Substitutions in a nanobody against a DUF1844 protein

The target is the DUF1844 domain-containing protein from Poribacteria bacterium.

Target sequence: MDERKKGELPPVTFIGFVTTLANTAFAYMGGMEDTQTKKPVIDLNLARHTIDTLDMLKEKTKGNLTEDEERFLENVLFTLKMTFVRISTEQEKKEREDEDRGDIGHAHPKESTESA

Starting nanobody, numbered sequentially along the chain: QVQLVESGGGLVQAGGSLRLSCAASGSISNVFLMGWYRQAPGKQRELVATIFSNGSTDYADSVKGRFTISRDNAKNTVYLQMNSLKPEDTAVYYCRHIVTDGNKYYDYWGQGTQVTVSS

Predicted starting complex, target first:
């Protein structure tokens, strides 16, 4: 039971690569905190670019994925796109509220603690 | 195979709190996502909260600020702390784990636990 092969990297797999891209897109949609400002990092252009990369991979691999690979990629894309719409809508609402208010003041949201 | 077992559901008065737990039985390699979904009678199942392998979380708008998802990686267990419960939170709550192992993908669901919030 324990055969551990120290020093070896895990095998390169399609699911592993898709996982890396999905985590990157989530990070740009508020899934990571800026260590200096303590605010969520949101960069919707980079998030969209990463989601578009996954869409391109779906097209280029059509007909050449295992069932597991295909289902995982579809689940990831569905999840990312739903999150993107929700975050985009929240950002548009904030922009309209800031324009109406003349951009004052929002100090900070109620606070989050650092624990996760 | 892996089985997910939820616990912590029950009957509670509006304004109260419950904490759901979901433990995985068996050996799990890499967890990509753990999450909670719910289904009220006559409605479609909906996302409540998700926590991803990198620690990112996502919440449905209807529960933001009231519910907190967390996990214990050593035990492959995910939790949902539900505060300020409302009658519209009444539903069966399902745990989900998406697990990868090499180039394999597994989407596990629990059997569900009932949460009933009385007015």
């Amino acid at each position: 039971m324990d055969e551990r092969k120290k020093g070896e990297l895990p095998p390169v797999t399609f699911i592993g690569f898709v996982t890396t891209l999905a985590n990157t897109a989530f990070a740009y949609m508020g899934g990571m905190e800026d260590t200096q400002t303590k605010k969520p990092v949101i960069d919707l252009n980079l998030a969209r670019h990463t989601i578009d990369t996954l869409d391109m991979l779906k097209e280029k691999t059509k007909g050449n994925l295992t069932e597991d690979e295909e289902r995982f990629l579809e689940n990831v894309l569905f999840t990312l796109k739903m999150t993107f719409v929700r975050i985009s809508t929240e950002q548009e609402k904030k922009e309209r509220e800031d324009e109406d208010r003349g951009d004052i003041g929002h100090a900070h949201p109620k606070e989050s603690t650092e624990s996760a | 195979q892996v089985q997910l077992v939820e616990s912590g559901g029950g009957l509670v008065q509006a304004g109260g709190s419950l904490r759901l737990s979901c433990a995985a039985s068996g050996s799990i390699s890499n967890v990509f996502l753990m999450g909670w979904y719910r289904q009220a009678p006559g409605k479609q199942r909906e996302l409540v909260a998700t926590i991803f392998s990198n620690g990112s979380t996502d919440y449905a708008d209807s529960v933001k600020g009231r519910f907190t998802i967390s996990r214990d990686n050593a035990k492959n267990t995910v939790y949902l702390q539900m505060n300020s419960l409302k009658p519209e939170d009444t539903a069966v709550y399902y745990c989900r784990h998406i697990v990868t192992d090499g180039n394999k993908y597994y989407d596990y669901w629990g059997q569900g636990t009932q949460v009933t919030v009385s007015s």

Every structure and outcome here is a computed prediction, and nothing is measured in an assay.

1. Weaker or stronger: the binder with serine 56 to arginine and asparagine 103 to alanine? Result: Weaker, by prediction, so the starting design remains the running best. Ser56, in the binder's CDR2 loop, originally rests against target Gly31. Asn103, in CDR3, touches target Thr13 and hydrogen-bonds to target Glu69 and the backbone of Phe14 and Ile15. An alanine side chain cannot make those bonds, a likely cost, but the mutant has no reliable pose and the arginine may share the blame.

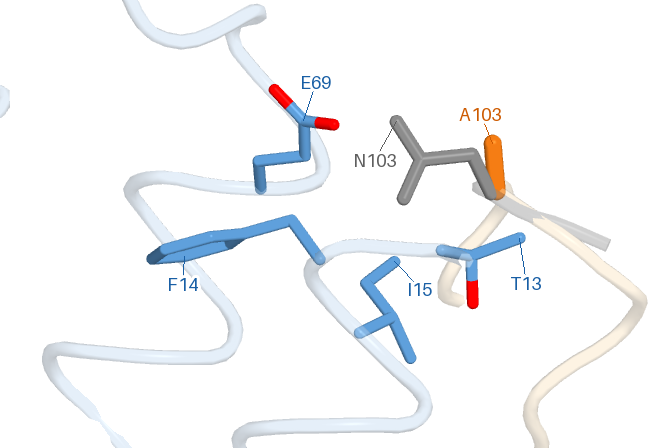
Asparagine 103 to alanine, with the old side chain gray, the new one orange, and target Thr13, Phe14, Ile15 and Glu69 blue. In every panel, a dashed line is a polar contact in that particular model; the text goes by what most predictions agree on, which may be fewer bonds.

2. Does phenylalanine 52 to valine weaken or strengthen the binder's grip? Result: It strengthens the predicted grip, and this mutant becomes the running best. Phe52, in CDR2, lies against target Phe26 and Thr79, whereas valine keeps only Phe26. A lost contact does not explain a gain, though the smaller hydrophobic side chain may fit more comfortably.

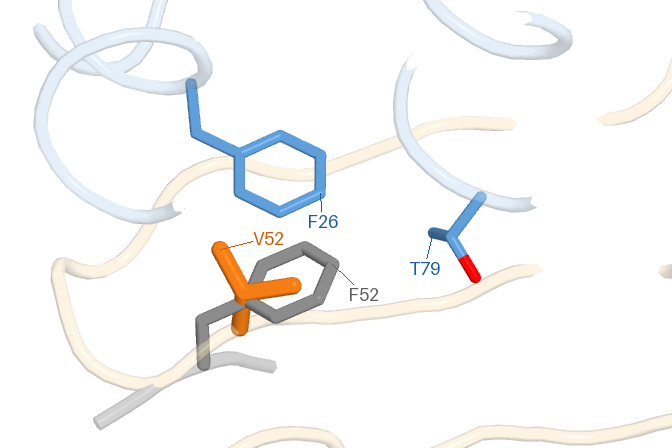
Phenylalanine 52 to valine, beside target Phe26 and Thr79.

3. Do serine 56 to isoleucine and aspartate 58 to glutamate compromise recognition of the target? Result: No, predicted recognition improves, and both are carried forward. Where Ser56 only grazes target Phe26 and Gly31, isoleucine packs against them. Glu58, also in CDR2, keeps aspartate's salt bridge to target Arg86, and adds a hydrogen bond to Thr83 and packing against Met82, Thr83 and Arg86. Extra hydrophobic surface and longer reach plausibly outweigh a lost hydrogen bond between binder Ser53 and target Asn23, but neither substitution can be credited alone.

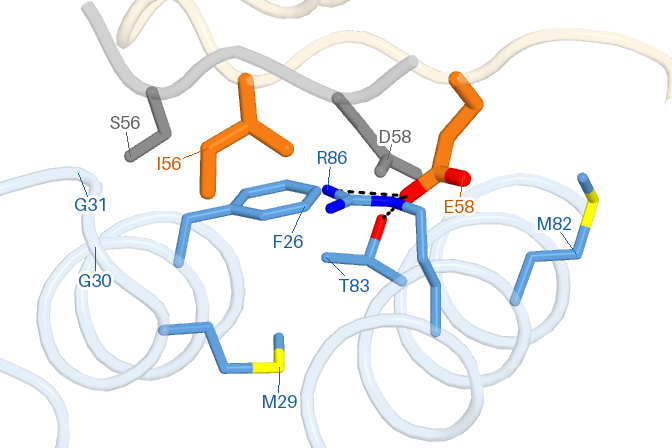
Serine 56 to isoleucine and aspartate 58 to glutamate, with target residues including Phe26, Gly31, Met82, Thr83 and Arg86.

4. Is the binder weaker or stronger with glutamate 58 to leucine? Result: Much weaker in the prediction, so Glu58 stays. Leucine still touches target Arg86, but gives up the salt bridge, the hydrogen bond to Thr83 and the packing against Met82 and Thr83. A new contact between binder Phe32 and target Ala22 does not compensate. Because this substitution comes alone, it is good evidence that the site favors a carboxylate over plain hydrophobic bulk.

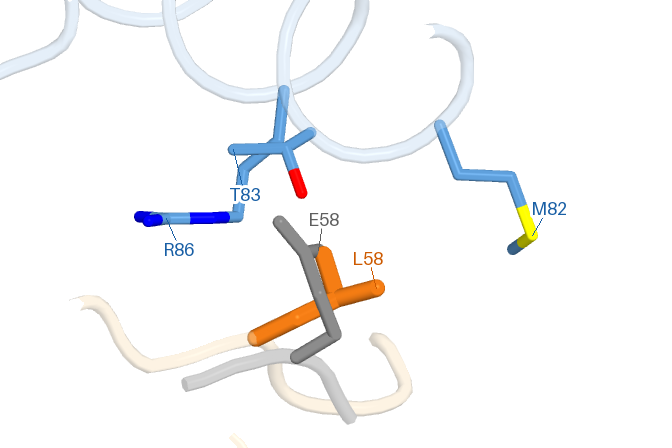
Glutamate 58 to leucine, beside target Met82, Thr83 and Arg86.

5. Is recognition compromised by isoleucine 56 to leucine, arginine 96 to phenylalanine and tyrosine 105 to proline? Result: Yes, predicted recognition suffers badly, and the running best stands. Beforehand, Ile56 contacts target Phe26 and Gly31, and Arg96 in CDR3 skims target Asn75. Tyr105, in the same loop, lies across target Asp68, Arg71 and Phe72 and hydrogen-bonds to Asn75. Proline removes that aromatic surface and may bend the loop, but without a dependable pose the cause stays open.

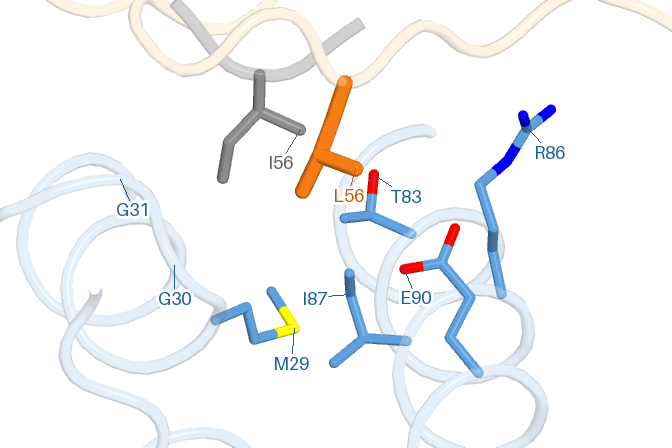
Isoleucine 56 to leucine, with target residues including Met29, Gly30, Gly31, Thr83 and Arg86.

6. Would you expect serine 53 to histidine to loosen or tighten the grip? Result: Neither, the computed grip is essentially unchanged, and the running best keeps serine. This CDR2 residue goes from brushing target Asn23 to hydrogen-bonding with it, and binder Phe32 picks up target Ala22. Perhaps the new bond only repays the cost of taking polar groups out of water.

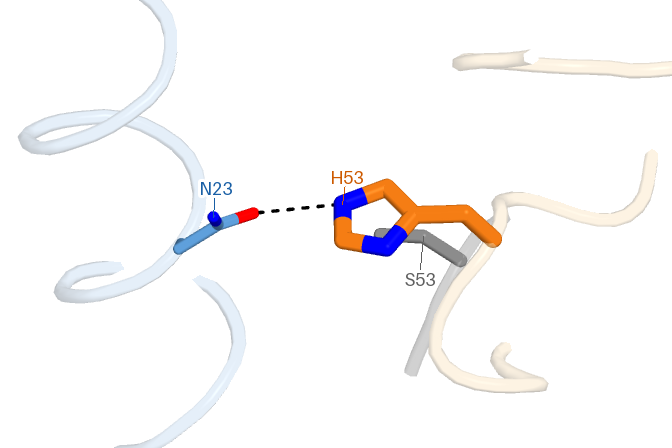
Serine 53 to histidine, beside target Asn23.

7. Weaker or stronger: leucine 33 to threonine, valine 52 to tyrosine and asparagine 103 to isoleucine together? Result: Far weaker, as modelled, and none is kept. In the running best, Leu33 in CDR1 scarcely reaches target Thr79, Val52 meets target Phe26, and Asn103 bonds to target Glu69 and the backbone of Phe14 and Ile15. The mutant cannot be placed with confidence. Removing the amide at 103 and returning a ring to 52 are both reasonable suspects.

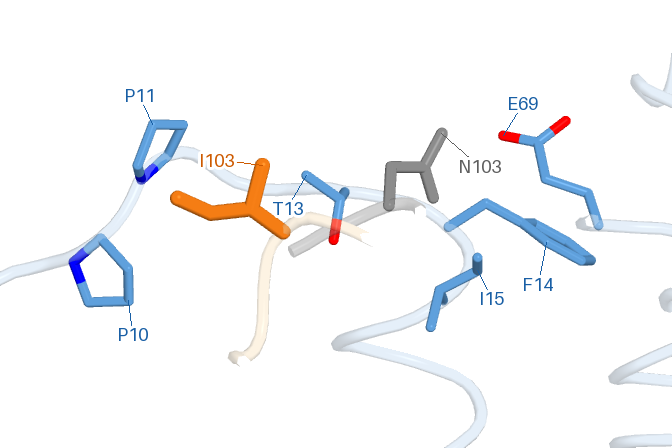
Asparagine 103 to isoleucine, with target residues including Thr13, Phe14, Ile15 and Glu69.

8. Do phenylalanine 32 to tryptophan, leucine 33 to glutamate and serine 53 to histidine weaken or strengthen the grip? Result: They strengthen the predicted grip, and all three enter the running best. In CDR1, Trp32 retains phenylalanine's contacts with target Phe26, Phe72 and Val76, and its larger ring also covers Thr19, Ala22 and Asn23. Glu33 replaces a marginal contact with hydrogen bonds to target Asn75 and Thr79. His53 bonds to target Asn23, while binder Tyr105 loses its bond to Asn75. Since histidine alone makes little difference in mutant 6, the CDR1 pair may matter more, though the contributions are not separated here.

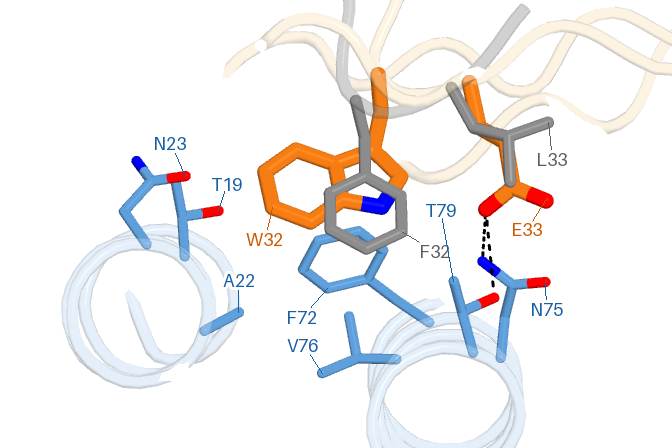
Phenylalanine 32 to tryptophan and leucine 33 to glutamate, with target Thr19, Ala22, Asn23, Phe72, Asn75, Val76 and Thr79.

9. Does recognition suffer with isoleucine 98 to phenylalanine and asparagine 103 to glutamate? Result: Yes, severely in the prediction, and both are dropped. Phe98, in CDR3, keeps isoleucine's contact with target Asn75 and adds Phe72, and binder Arg96 gains a bond to Asn75. Glu103, however, abandons asparagine's hydrogen bonds and sits against target Pro11, forming a salt bridge with Arg4 close to the like charge of Asp2. Binder Trp32, Thr100 and Tyr105 also lose interactions. One reading is that target Glu69 repels the new carboxylate and unsettles the loop.

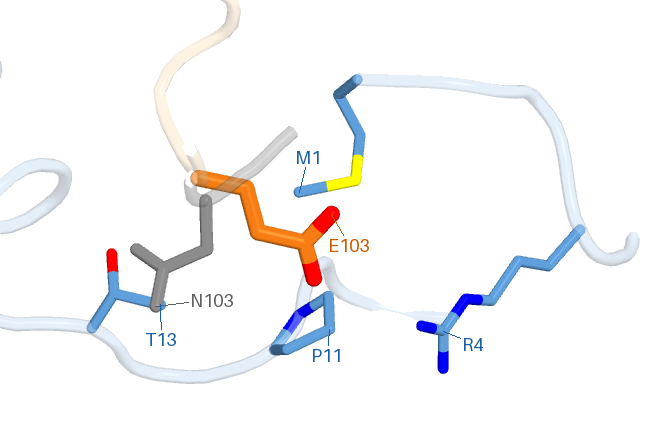
Asparagine 103 to glutamate, with the old binder laid onto the new pose near target Met1, Arg4, Pro11 and Thr13.

10. Is binding weaker or stronger after glutamate 33 to histidine and threonine 100 to methionine? Result: Predicted binding is much weaker, leaving the running best unchanged. Glu33 ordinarily bonds to target Asn75 and Thr79, and Thr100 in CDR3 nestles against target Ile15 and Phe72. Histidine may miss those bonds, or methionine may be too long for its space. No trustworthy pose emerges to decide between them.

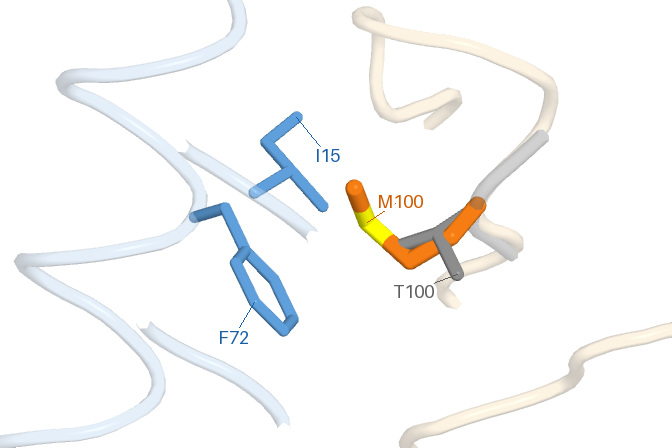
Threonine 100 to methionine, with the mutant laid onto the earlier design's pose beside target Ile15 and Phe72.

11. Can you say whether lysine 104 to arginine loosens or tightens the grip? Result: Neither, the modelled grip is about the same, and lysine stays. Both side chains make only glancing contact with target Ile15 and Asp68. Exchanging one positive residue for another at this fringe of CDR3 apparently changes little that the target encounters.

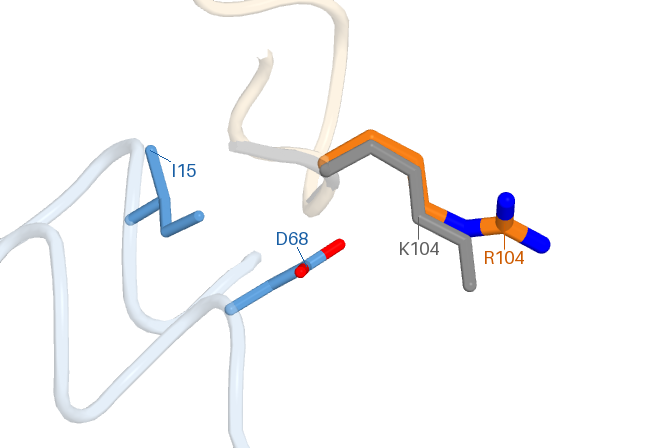
Lysine 104 to arginine, near target Ile15 and Asp68.

12. Do isoleucine 56 to threonine and tyrosine 105 to tryptophan compromise recognition? Result: Yes, computed recognition falls sharply, and neither is adopted. The binder shifts on the target. Position 56 leaves target Phe26 and Gly31 for a faint contact with Asp55, while Trp105 finds no stable partner, forfeiting tyrosine's packing and its backbone hydrogen bond to target Asp68. Binder Trp32 also loses target Phe26, and binder Ile98 loses Asn75. Either added polarity at 56 or added bulk at 105 could be responsible.

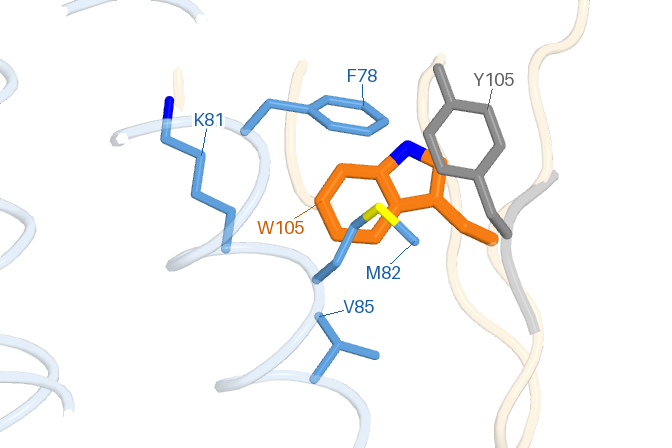
Tyrosine 105 to tryptophan, with the old binder laid onto the new pose near target Phe78, Lys81, Met82 and Val85.

13. Weaker or stronger: the binder with tryptophan 32 to leucine, isoleucine 56 to methionine and lysine 104 to arginine? Result: Far weaker by prediction, so the running best holds. The mutant has no convincing pose, leaving us to reason from the old contacts. Leucine probably cannot span the broad patch under Trp32, and flexible methionine may sit less well than isoleucine on target Phe26 and Gly31. The peripheral Arg104, neutral by itself, is a less likely cause.

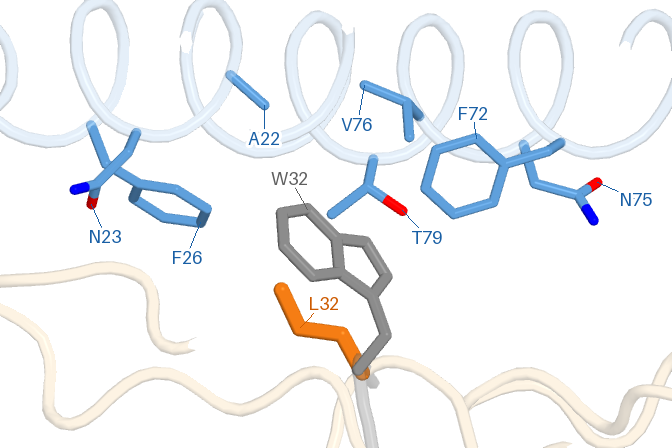
Tryptophan 32 to leucine, with target residues including Ala22, Asn23, Phe26, Phe72 and Val76.

14. Is the grip weakened or strengthened by histidine 53 to phenylalanine and glycine 102 to arginine? Result: The predicted grip weakens, and both are set aside. Phe53 touches target Asn23 but cannot reproduce histidine's hydrogen bond. Arg102, in CDR3, hardly meets target Thr13 and Ile15, just like glycine. Binder Lys104 gains a salt bridge to target Asp68, but binder Tyr105 loses its backbone bond there, and Trp32 loses target Asn23. The cost may come from those losses or from giving up glycine's flexibility.

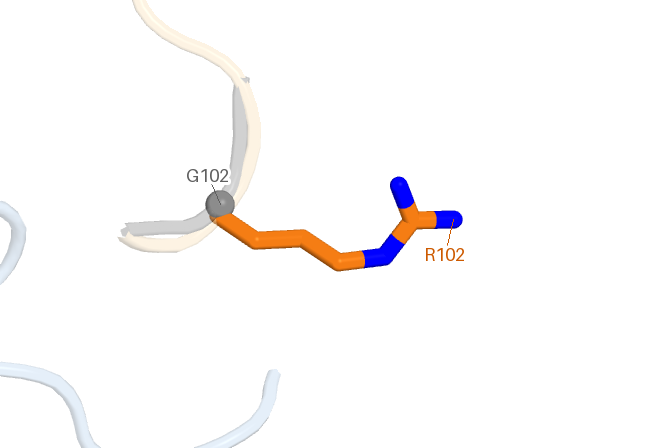
Glycine 102 to arginine, with no target residue close enough to be drawn.

15. Is recognition impaired by glycine 102 to tyrosine and asparagine 103 to serine? Result: Yes, modelled recognition is greatly impaired, and the running best remains. The binder moves, so that position 102, formerly at the edge of target Thr13 and Ile15, now packs against Arg48 and Lys81 and bonds to Asp55. Ser103 merely grazes target Ser88, with asparagine's bonds gone. Binder Thr100 loses its packing and Tyr105 its backbone bond. The new contacts seem a poor exchange for the original seating of CDR3.

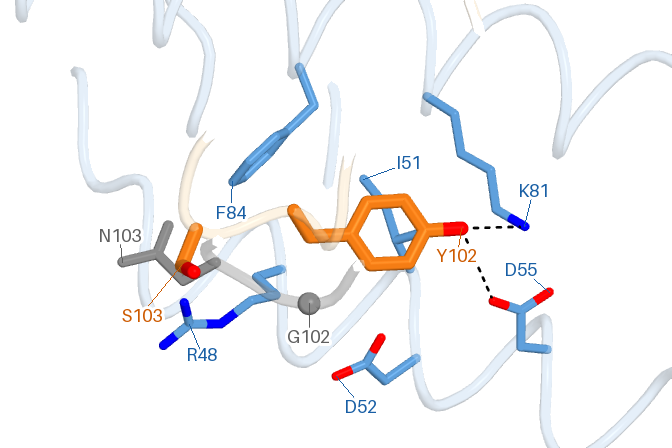
Glycine 102 to tyrosine and asparagine 103 to serine, with the old binder laid onto the new pose near target residues including Arg48, Asp55 and Lys81.

16. Weaker or stronger: the binder with glutamate 33 to alanine, valine 52 to phenylalanine and histidine 53 to serine? Result: Much weaker, as computed, and none is carried forward. The substitutions remove the side chains that bond to target Asn75, Thr79 and Asn23, and restore a bulky ring where valine meets target Phe26. Mutant 2 suggests that the ring contributes, but no reliable pose shows how the loss arises.

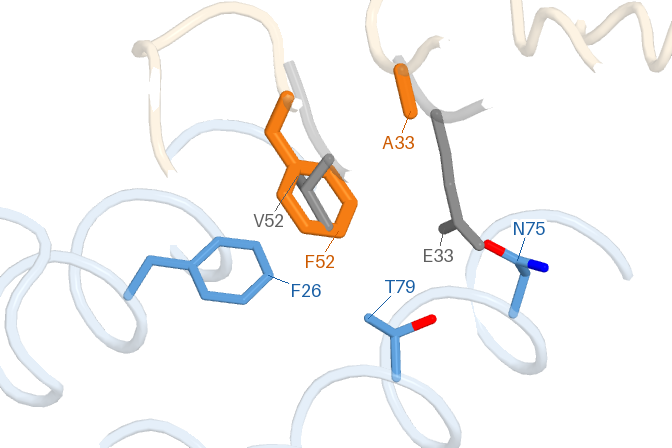
Valine 52 to phenylalanine and glutamate 33 to alanine, with target Phe26, Asn75 and Thr79.

The overall best is mutant 8, which has a confidently modelled interface and is predicted to bind far better than the start. It carries the new residues Trp32, Glu33, Val52, His53, Ile56 and Glu58.

Final sequence: QVQLVESGGGLVQAGGSLRLSCAASGSISNVWEMGWYRQAPGKQRELVATIVHNGITEYADSVKGRFTISRDNAKNTVYLQMNSLKPEDTAVYYCRHIVTDGNKYYDYWGQGTQVTVSS

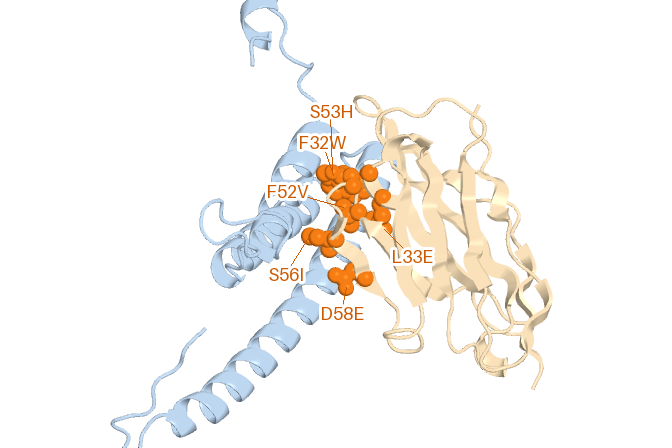
The whole final complex, with the target pale blue, the binder pale orange and the side chains that differ from the start as orange spheres.

What, then, does this target want from a binder? In CDR1, the predictions favor a broad aromatic ring at 32 over target Phe26, Phe72 and Val76, together with a hydrogen-bond acceptor at 33 for target Asn75 and Thr79. In CDR2, they favor compact, branched hydrophobic residues at 52 and 56 around target Phe26, and glutamate at 58 for target Thr83 and Arg86. Of these preferences, only valine over phenylalanine at 52 and glutamate over leucine at 58 rest on single substitutions. His53 offers target Asn23 a polar partner, though it brings no clear gain alone.

In CDR3, the predictions favor keeping what is already there: Asn103 with its amide bonded to the target backbone and Glu69, small Thr100 against target Ile15 and Phe72, and Tyr105 across target Asp68, Arg71 and Phe72. Binder Ile98 and framework Leu47 add packing against target Asn75 and Met82, respectively, while 104 accepts lysine or arginine.

The predictions argue against an aromatic residue at 52 or leucine at 58 and, less directly, against shrinking Trp32 or replacing Glu33, Ile56, Gly102, Asn103 or Tyr105. Several mutants gain a hydrogen bond or salt bridge and still fare worse, so a new contact is best judged alongside the ones it displaces.